Designing a nanobody against a DtxR family repressor

How does a binder settle onto a helical surface where nonpolar side chains lie among acids and lysines? It must cover the oily patches without stranding charged groups away from water. That is the problem at this site on an iron (metal) dependent repressor of the DtxR family, from Pseudobutyrivibrio.

Target sequence: MNKASEDYIKNIYILKQDKAHLHSVDLAKELGLSRASVSRAMSNLRKDNIIVMKEDGEIEFTIKGQKIAEVIIDKYVTLTGFLQDVAGVDEETAKEDACKIEHYISDDTYAGIKQFIIAHPEL

Starting nanobody: QVQLVESGGGLVQPGGSLRLSCAASRSLFIFYEMGWYRQAPGKERESVASHKGGGSTNYADSVKGRFTISRDNAKNTVYLQMNSLKPEDTAVYYCTTLGYFGLRPSWGQGTQVTVSS

All structures here are predicted, and every effect on binding is computed from them rather than measured. Numbering is sequential along each chain, with no antibody scheme. CDR1, CDR2 and CDR3 are the nanobody's binding loops. Each round starts from the best design so far and is compared with it, and edits are carried forward only where stated.

Round 1. Problem: What happens when p.Gly54Arg puts a long, positive side chain into CDR2? Solution: Predicted binding is greatly reduced. The glycine backbone hydrogen-bonds to target Gln17, whereas the arginine variant cannot be placed reliably on the target. Crowding or lost backbone freedom may be responsible, though there are no new contacts to check this against.

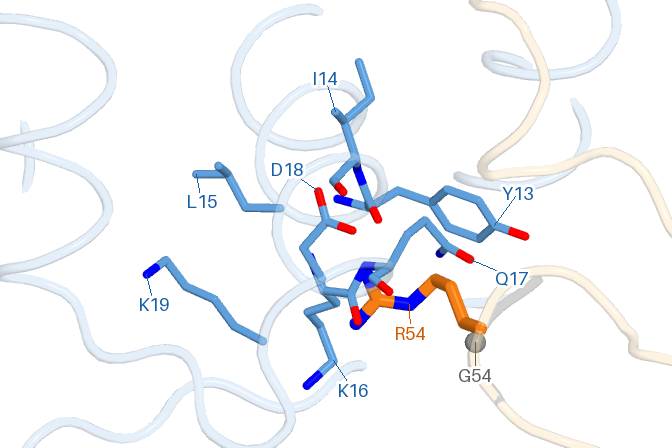
The p.Gly54Arg variant laid onto the earlier pose, with the old residue gray, the new orange, and target residues including Tyr13, Lys16 and Gln17 blue. Dashes in these pictures mark polar contacts in a single prediction; the description keeps to bonds found in a majority of the models.

Round 2. Problem: How does a shorter, neutral side chain fare at the same CDR2 position, with p.Gly54Thr? Solution: It scores below the best design so far. The backbone hydrogen bond to target Gln17 disappears, and threonine only grazes that residue and target Tyr13. Glycine may permit a loop shape that other residues adopt less easily.

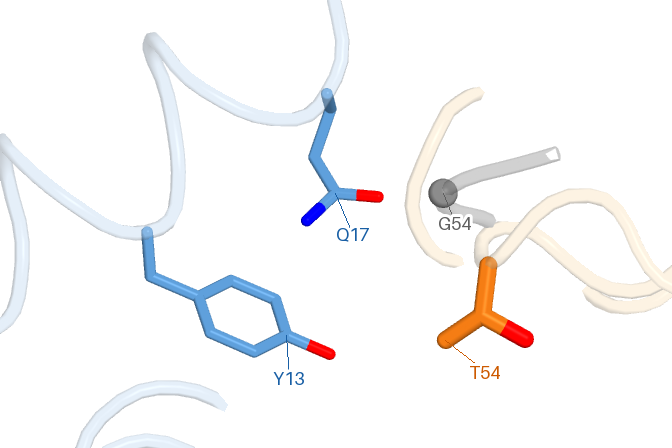
The p.Gly54Thr edit beside target Tyr13 and Gln17.

Round 3. Problem: What follows from replacing arginines in CDR1 and CDR3 with p.Arg26Tyr + p.Arg104Met? Solution: The pair is strongly disfavored by the calculation. Binder Arg26 lies against target Gln84 and forms a salt bridge with Asp85, while binder Arg104 rests on target Pro121. Both replacements remove a positive charge, but no trustworthy complex emerges, and their effects cannot be separated.

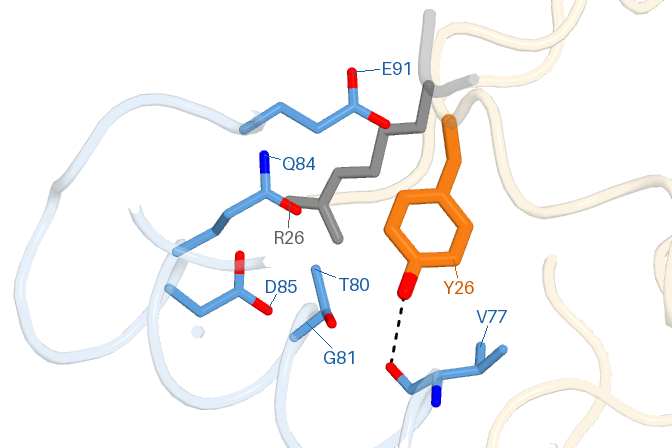
The p.Arg26Tyr edit with target residues including Gln84, Asp85 and Glu91.

Round 4. Problem: And what of p.Arg26Asn + p.Gly53Leu, in CDR1 and CDR2? Solution: This variant scores far below the best design so far. Asparagine cannot form the salt bridge to target Asp85, and leucine adds bulk where glycine just brushes target Gln17. The binding arrangement becomes uncertain, and either edit could be responsible.

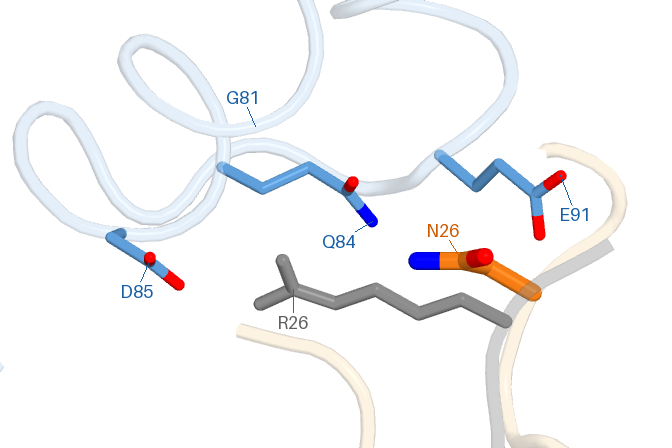
The p.Arg26Asn edit near target Gly81, Gln84, Asp85 and Glu91.

Round 5. Problem: What does exchanging an aromatic for an aliphatic side chain do in CDR1, with p.Tyr32Leu? Solution: Predicted binding is reduced. Binder Tyr32 sits against target Val77, and the leucine variant has no dependable placement. Leucine is a reasonable partner for valine in general, so the ring's shape or its support of neighboring loops may matter here.

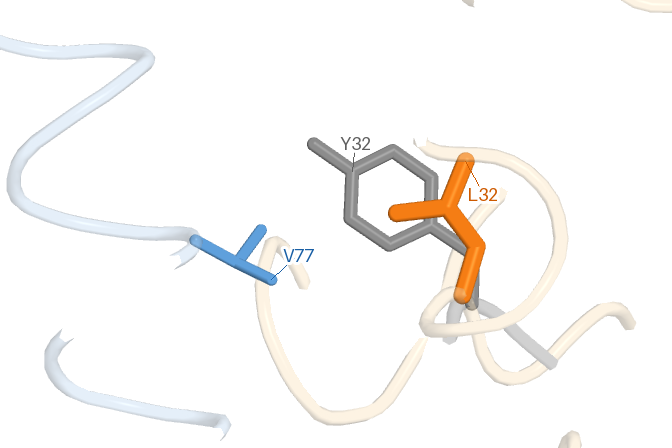
The p.Tyr32Leu edit beside target Val77.

Round 6. Problem: Suppose p.Gly102Lys + p.Arg104Leu moves a positive charge along CDR3; what results? Solution: The calculation disfavors the move. Beforehand, binder Gly102 lightly meets target Lys114 and Ile118, and binder Arg104 contacts target Pro121. A lysine near target Lys114 could be repelled, but the modelled complex is too uncertain to tell this from the cost of losing arginine.

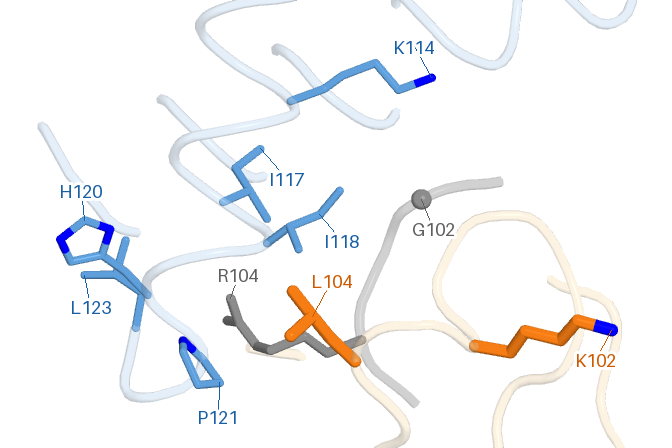
The p.Gly102Lys + p.Arg104Leu edits with target residues including Lys114, Ile118 and Pro121.

Round 7. Problem: How do three nonpolar exchanges across CDR1 and CDR3 fare, p.Ile30Leu + p.Phe101Ile + p.Leu103Pro? Solution: Predicted binding is improved, and all three are carried forward. Binder position 101 trades a backbone hydrogen bond to target Lys114 for packing against target Glu70, Ile73, Asp74 and Val77. Glancing contacts become firmer, with binder Leu30 on target Gln17 and binder Pro103 on target Thr78 and Ile117. Binder Gln1 gains hydrogen bonds to the target backbone, although binder Asn73 and Arg104 lose contacts. Proline may steady a repositioned CDR3, but the credit belongs to the set.

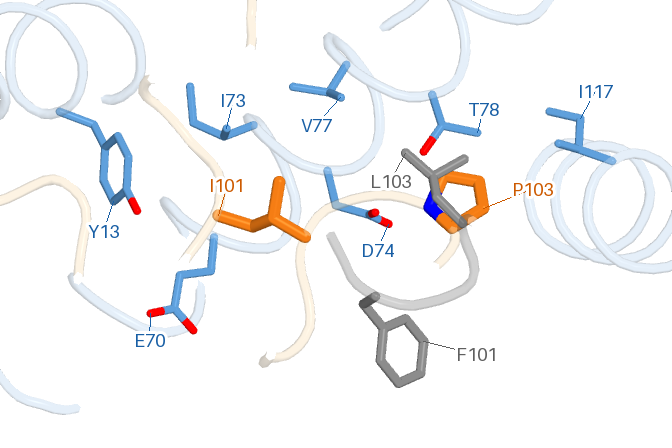
The p.Phe101Ile + p.Leu103Pro edits with target residues including Ile73, Val77, Thr78 and Ile117.

Round 8. Problem: What if p.Leu30Ile + p.Pro103Leu restores two starting residues in CDR1 and CDR3? Solution: The variant scores below the best design so far. Binder Ile30 only skims target Gln17, and binder Leu103 keeps target Ile117 but loses Thr78. The contacts that binder Gln1 gains in round 7 also vanish. At least one of Leu30 and Pro103 therefore appears to help the nanobody.

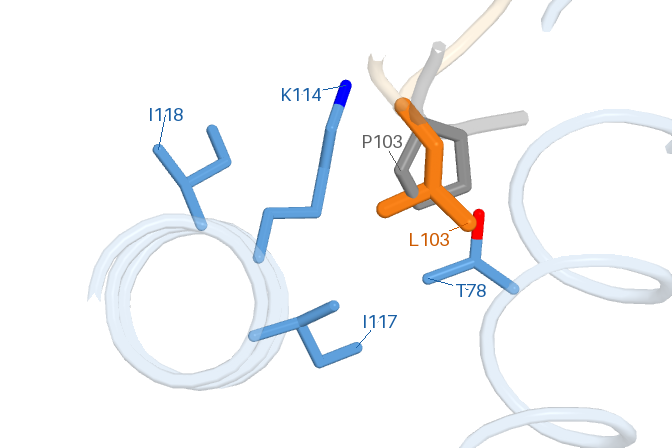
The p.Pro103Leu edit near target Thr78, Lys114, Ile117 and Ile118.

Round 9. Problem: What is the effect of p.Ser106Val at the end of CDR3? Solution: It is disfavored by the calculation. Serine scarcely reaches target Pro121, and valine makes no consistent contact. Elsewhere, some hydrogen bonds appear, but binder Gln1 loses those to the backbone of target Ile117 and His120. The effect is probably indirect, through how the nanobody sits.

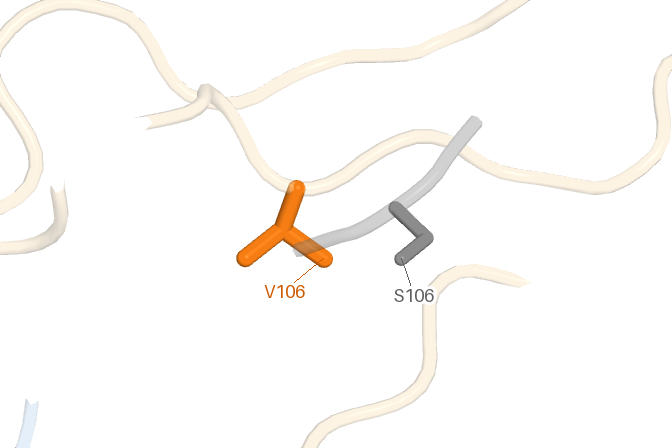
The p.Ser106Val edit, with the old binder laid onto the new pose and no target residue close enough to draw.

Round 10. Problem: What comes of p.Arg26Lys + p.Gly102Leu, in CDR1 and CDR3? Solution: Predicted binding is sharply reduced. In the best design so far, binder Arg26 pairs with target Asp85, and the backbone of binder Gly102 now hydrogen-bonds to target Asp74. The variant finds no convincing fit. Because lysine preserves the charge, suspicion falls on replacing glycine, though this round does not isolate it.

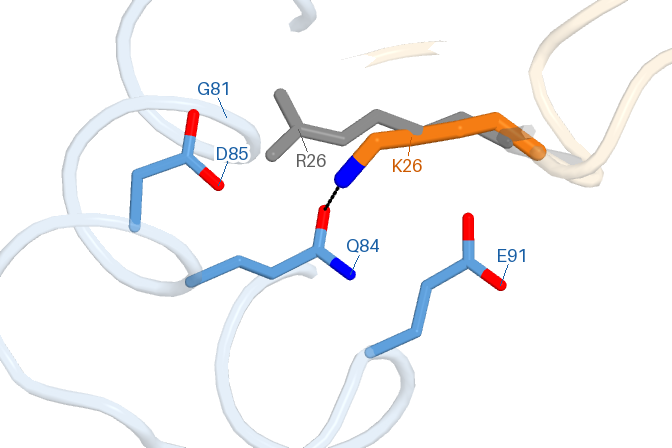
The p.Arg26Lys edit beside target Gly81, Gln84, Asp85 and Glu91.

Round 11. Problem: How does the design respond to p.Ser27Glu + p.Gly102Asp + p.Pro103Val, which adds acids to CDR1 and CDR3? Solution: It scores far below the best design so far. Binder Ser27 hydrogen-bonds to target Glu91 and Lys95, binder Gly102 to target Asp74, and binder Pro103 covers target Thr78 and Ile117. Repulsion from the target's acids is plausible, as is a looser loop without proline, but the new contacts cannot be modelled with confidence.

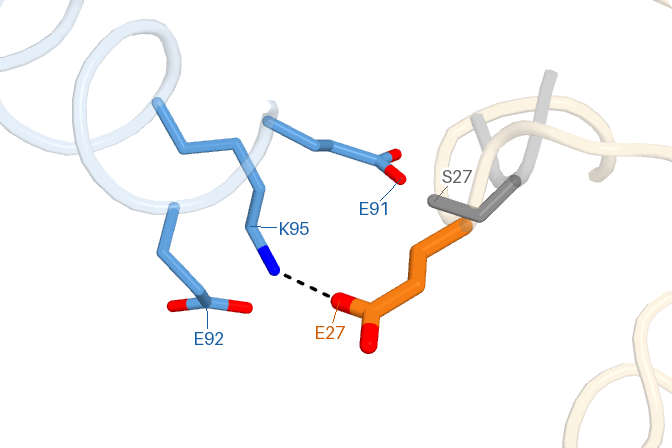
The p.Ser27Glu edit near target Glu91, Glu92 and Lys95.

Round 12. Problem: What happens when p.Arg26Thr + p.Phe31Val shrinks two CDR1 side chains? Solution: The pair is favored by the calculation and is carried forward. Binder position 26 exchanges its salt bridge with target Asp85 for a hydrogen bond to target Glu91. Binder Val31 retains only target Tyr13 and Ile73 from phenylalanine's broad footprint, but binder Leu30 now reaches target Ile14, and framework Asn73 bonds to target Asp18. Smaller residues may let the loop settle differently. Neither edit is isolated, but the salt bridge is evidently dispensable in this combination.

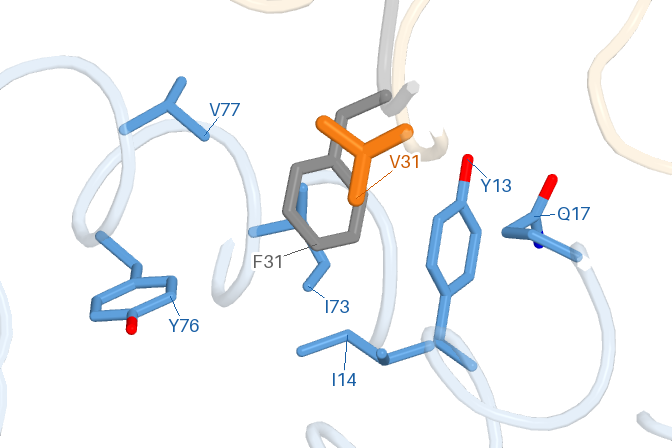
The p.Phe31Val edit with target residues including Tyr13, Ile14 and Ile73.

Round 13. Problem: Where does p.Pro103Ile + p.Arg104Gln, in CDR3, leave the design? Solution: Predicted binding is much reduced. Binder Ile103 keeps target Thr78 but loses Lys114 and Ile117. Glutamine rests on target Ile117 and Pro121, without arginine's hydrogen bonds to the backbone of target Ile117 and Leu123. Binder Gly102 also loses its bond to target Asp74, suggesting a disturbance that spreads along the loop.

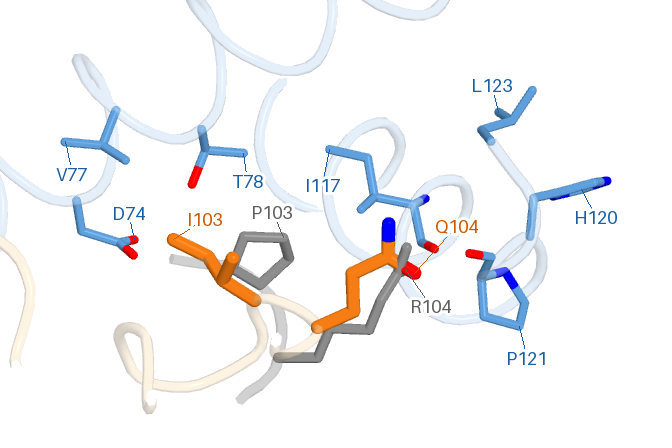
The p.Pro103Ile + p.Arg104Gln edits with target residues including Thr78, Ile117, Pro121 and Leu123.

Round 14. Problem: What does returning a ring to CDR3 do, with p.Ile101Phe? Solution: Phenylalanine scores below isoleucine. It touches the same target residues, Glu70, Ile73, Asp74 and Val77, and even adds Tyr13. However, binder Leu30 loses its packing against target Ile14, as does binder Tyr100 against target Glu70. This single edit supports isoleucine, perhaps because the larger ring shifts other parts of the interface.

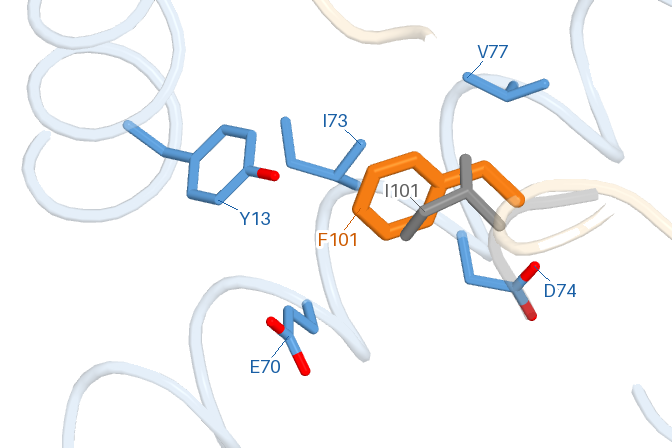
The p.Ile101Phe edit beside target Tyr13, Glu70, Ile73, Asp74 and Val77.

Round 15. Problem: How do larger side chains in CDR1 and CDR3 fare, with p.Leu28Phe + p.Gly102Gln? Solution: The calculation strongly disfavors them. Binder Phe28 keeps leucine's partners, target Tyr76, Val77, Thr80 and Lys95. Binder Gln102 loses the backbone hydrogen bond to target Asp74 and hardly meets it. That loss is the more visible explanation, although a poorer fit of the ring remains possible.

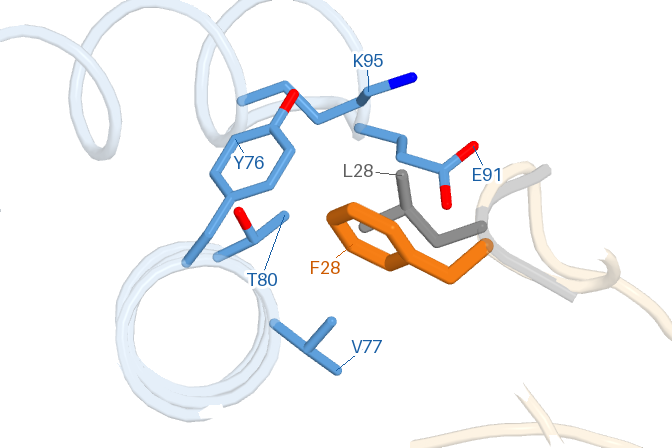
The p.Leu28Phe edit with target residues including Tyr76, Val77, Thr80 and Lys95.

Round 16. Problem: What follows when p.Gly53Lys + p.Gly54Glu + p.Gly102Ile replaces three glycines in CDR2 and CDR3? Solution: The result scores far below the best design so far. Binder Lys53 gains a hydrogen bond to target Tyr13, but binder Glu54 finds no lasting partner. Binder Ile102 gives up the backbone bond to target Asp74 for a faint touch on Val77. Binder Leu28 and Val31 also lose some packing, and these losses seem to outweigh the gains, which include a salt bridge from binder Arg104 to target Asp85.

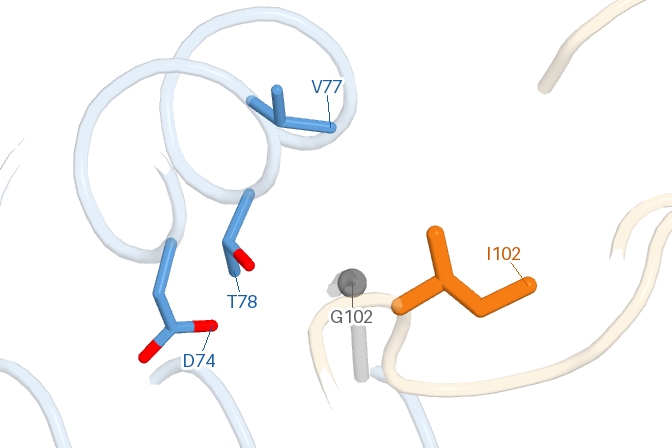
The p.Gly102Ile edit near target Asp74, Val77 and Thr78.

Round 17. Problem: What happens when p.Tyr100Glu puts an acid into CDR3? Solution: Predicted binding is improved, and the edit is kept. Tyrosine packs against and hydrogen-bonds to target Glu70, whereas glutamate brings a like charge close to it, so the local contacts do not explain the gain. Binder Arg104 does add a hydrogen bond to the backbone of target His120 and packing on Pro121, which may reflect a better-seated loop.

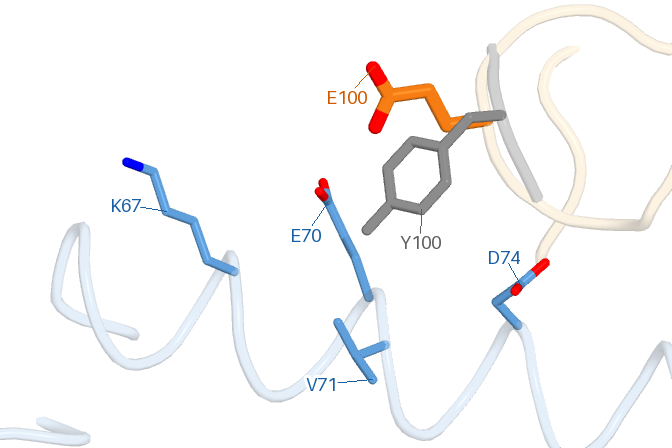
The p.Tyr100Glu edit beside target Lys67, Glu70, Val71 and Asp74.

The best design overall carries p.Arg26Thr + p.Ile30Leu + p.Phe31Val + p.Tyr100Glu + p.Phe101Ile + p.Leu103Pro. It scores far above the start, and its interface is predicted with confidence.

Final nanobody: QVQLVESGGGLVQPGGSLRLSCAASTSLFLVYEMGWYRQAPGKERESVASHKGGGSTNYADSVKGRFTISRDNAKNTVYLQMNSLKPEDTAVYYCTTLGEIGPRPSWGQGTQVTVSS

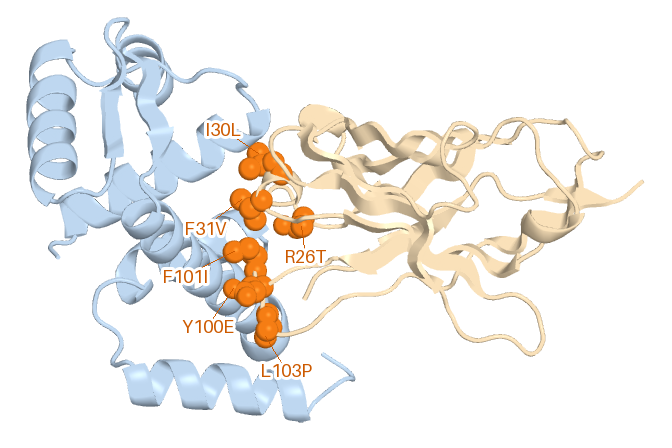
The whole final complex, with the target pale blue, the binder pale orange and side chains that differ from the start as orange spheres.

What, then, does this target want? The predictions favor compact nonpolar side chains against its helices. In CDR1, binder Leu28 covers target Tyr76, Val77 and Thr80, binder Leu30 meets target Ile14 and Gln17, and binder Val31 meets target Tyr13 and Ile73. In CDR3, binder Ile101 lies on target Ile73 and Val77, and binder Pro103 on target Thr78 and Ile117. Only Ile101 among these is tested alone. At binder position 32, by contrast, tyrosine is preferred to leucine.

Around this core, the predictions favor hydrogen bonds: binder Thr26 and Ser27 to target Glu91, the backbone of binder Gly102 to target Asp74, and binder Arg104 to the backbone near the target's C-terminus. Framework Gln1 and Asn73 add bonds to target Asp85 and Asp18, respectively. Glutamate is favored over tyrosine at binder position 100, but that is no general argument for pairing like charges.

The calculations advise against replacing binder Gly54 or putting valine at position 106. Every variant that replaces binder Gly102, Pro103 or Arg104 is also disfavored, although always with other edits present. Bulk added merely to touch more of the target is best avoided, since at binder position 101 the smaller side chain gives the better predicted binding.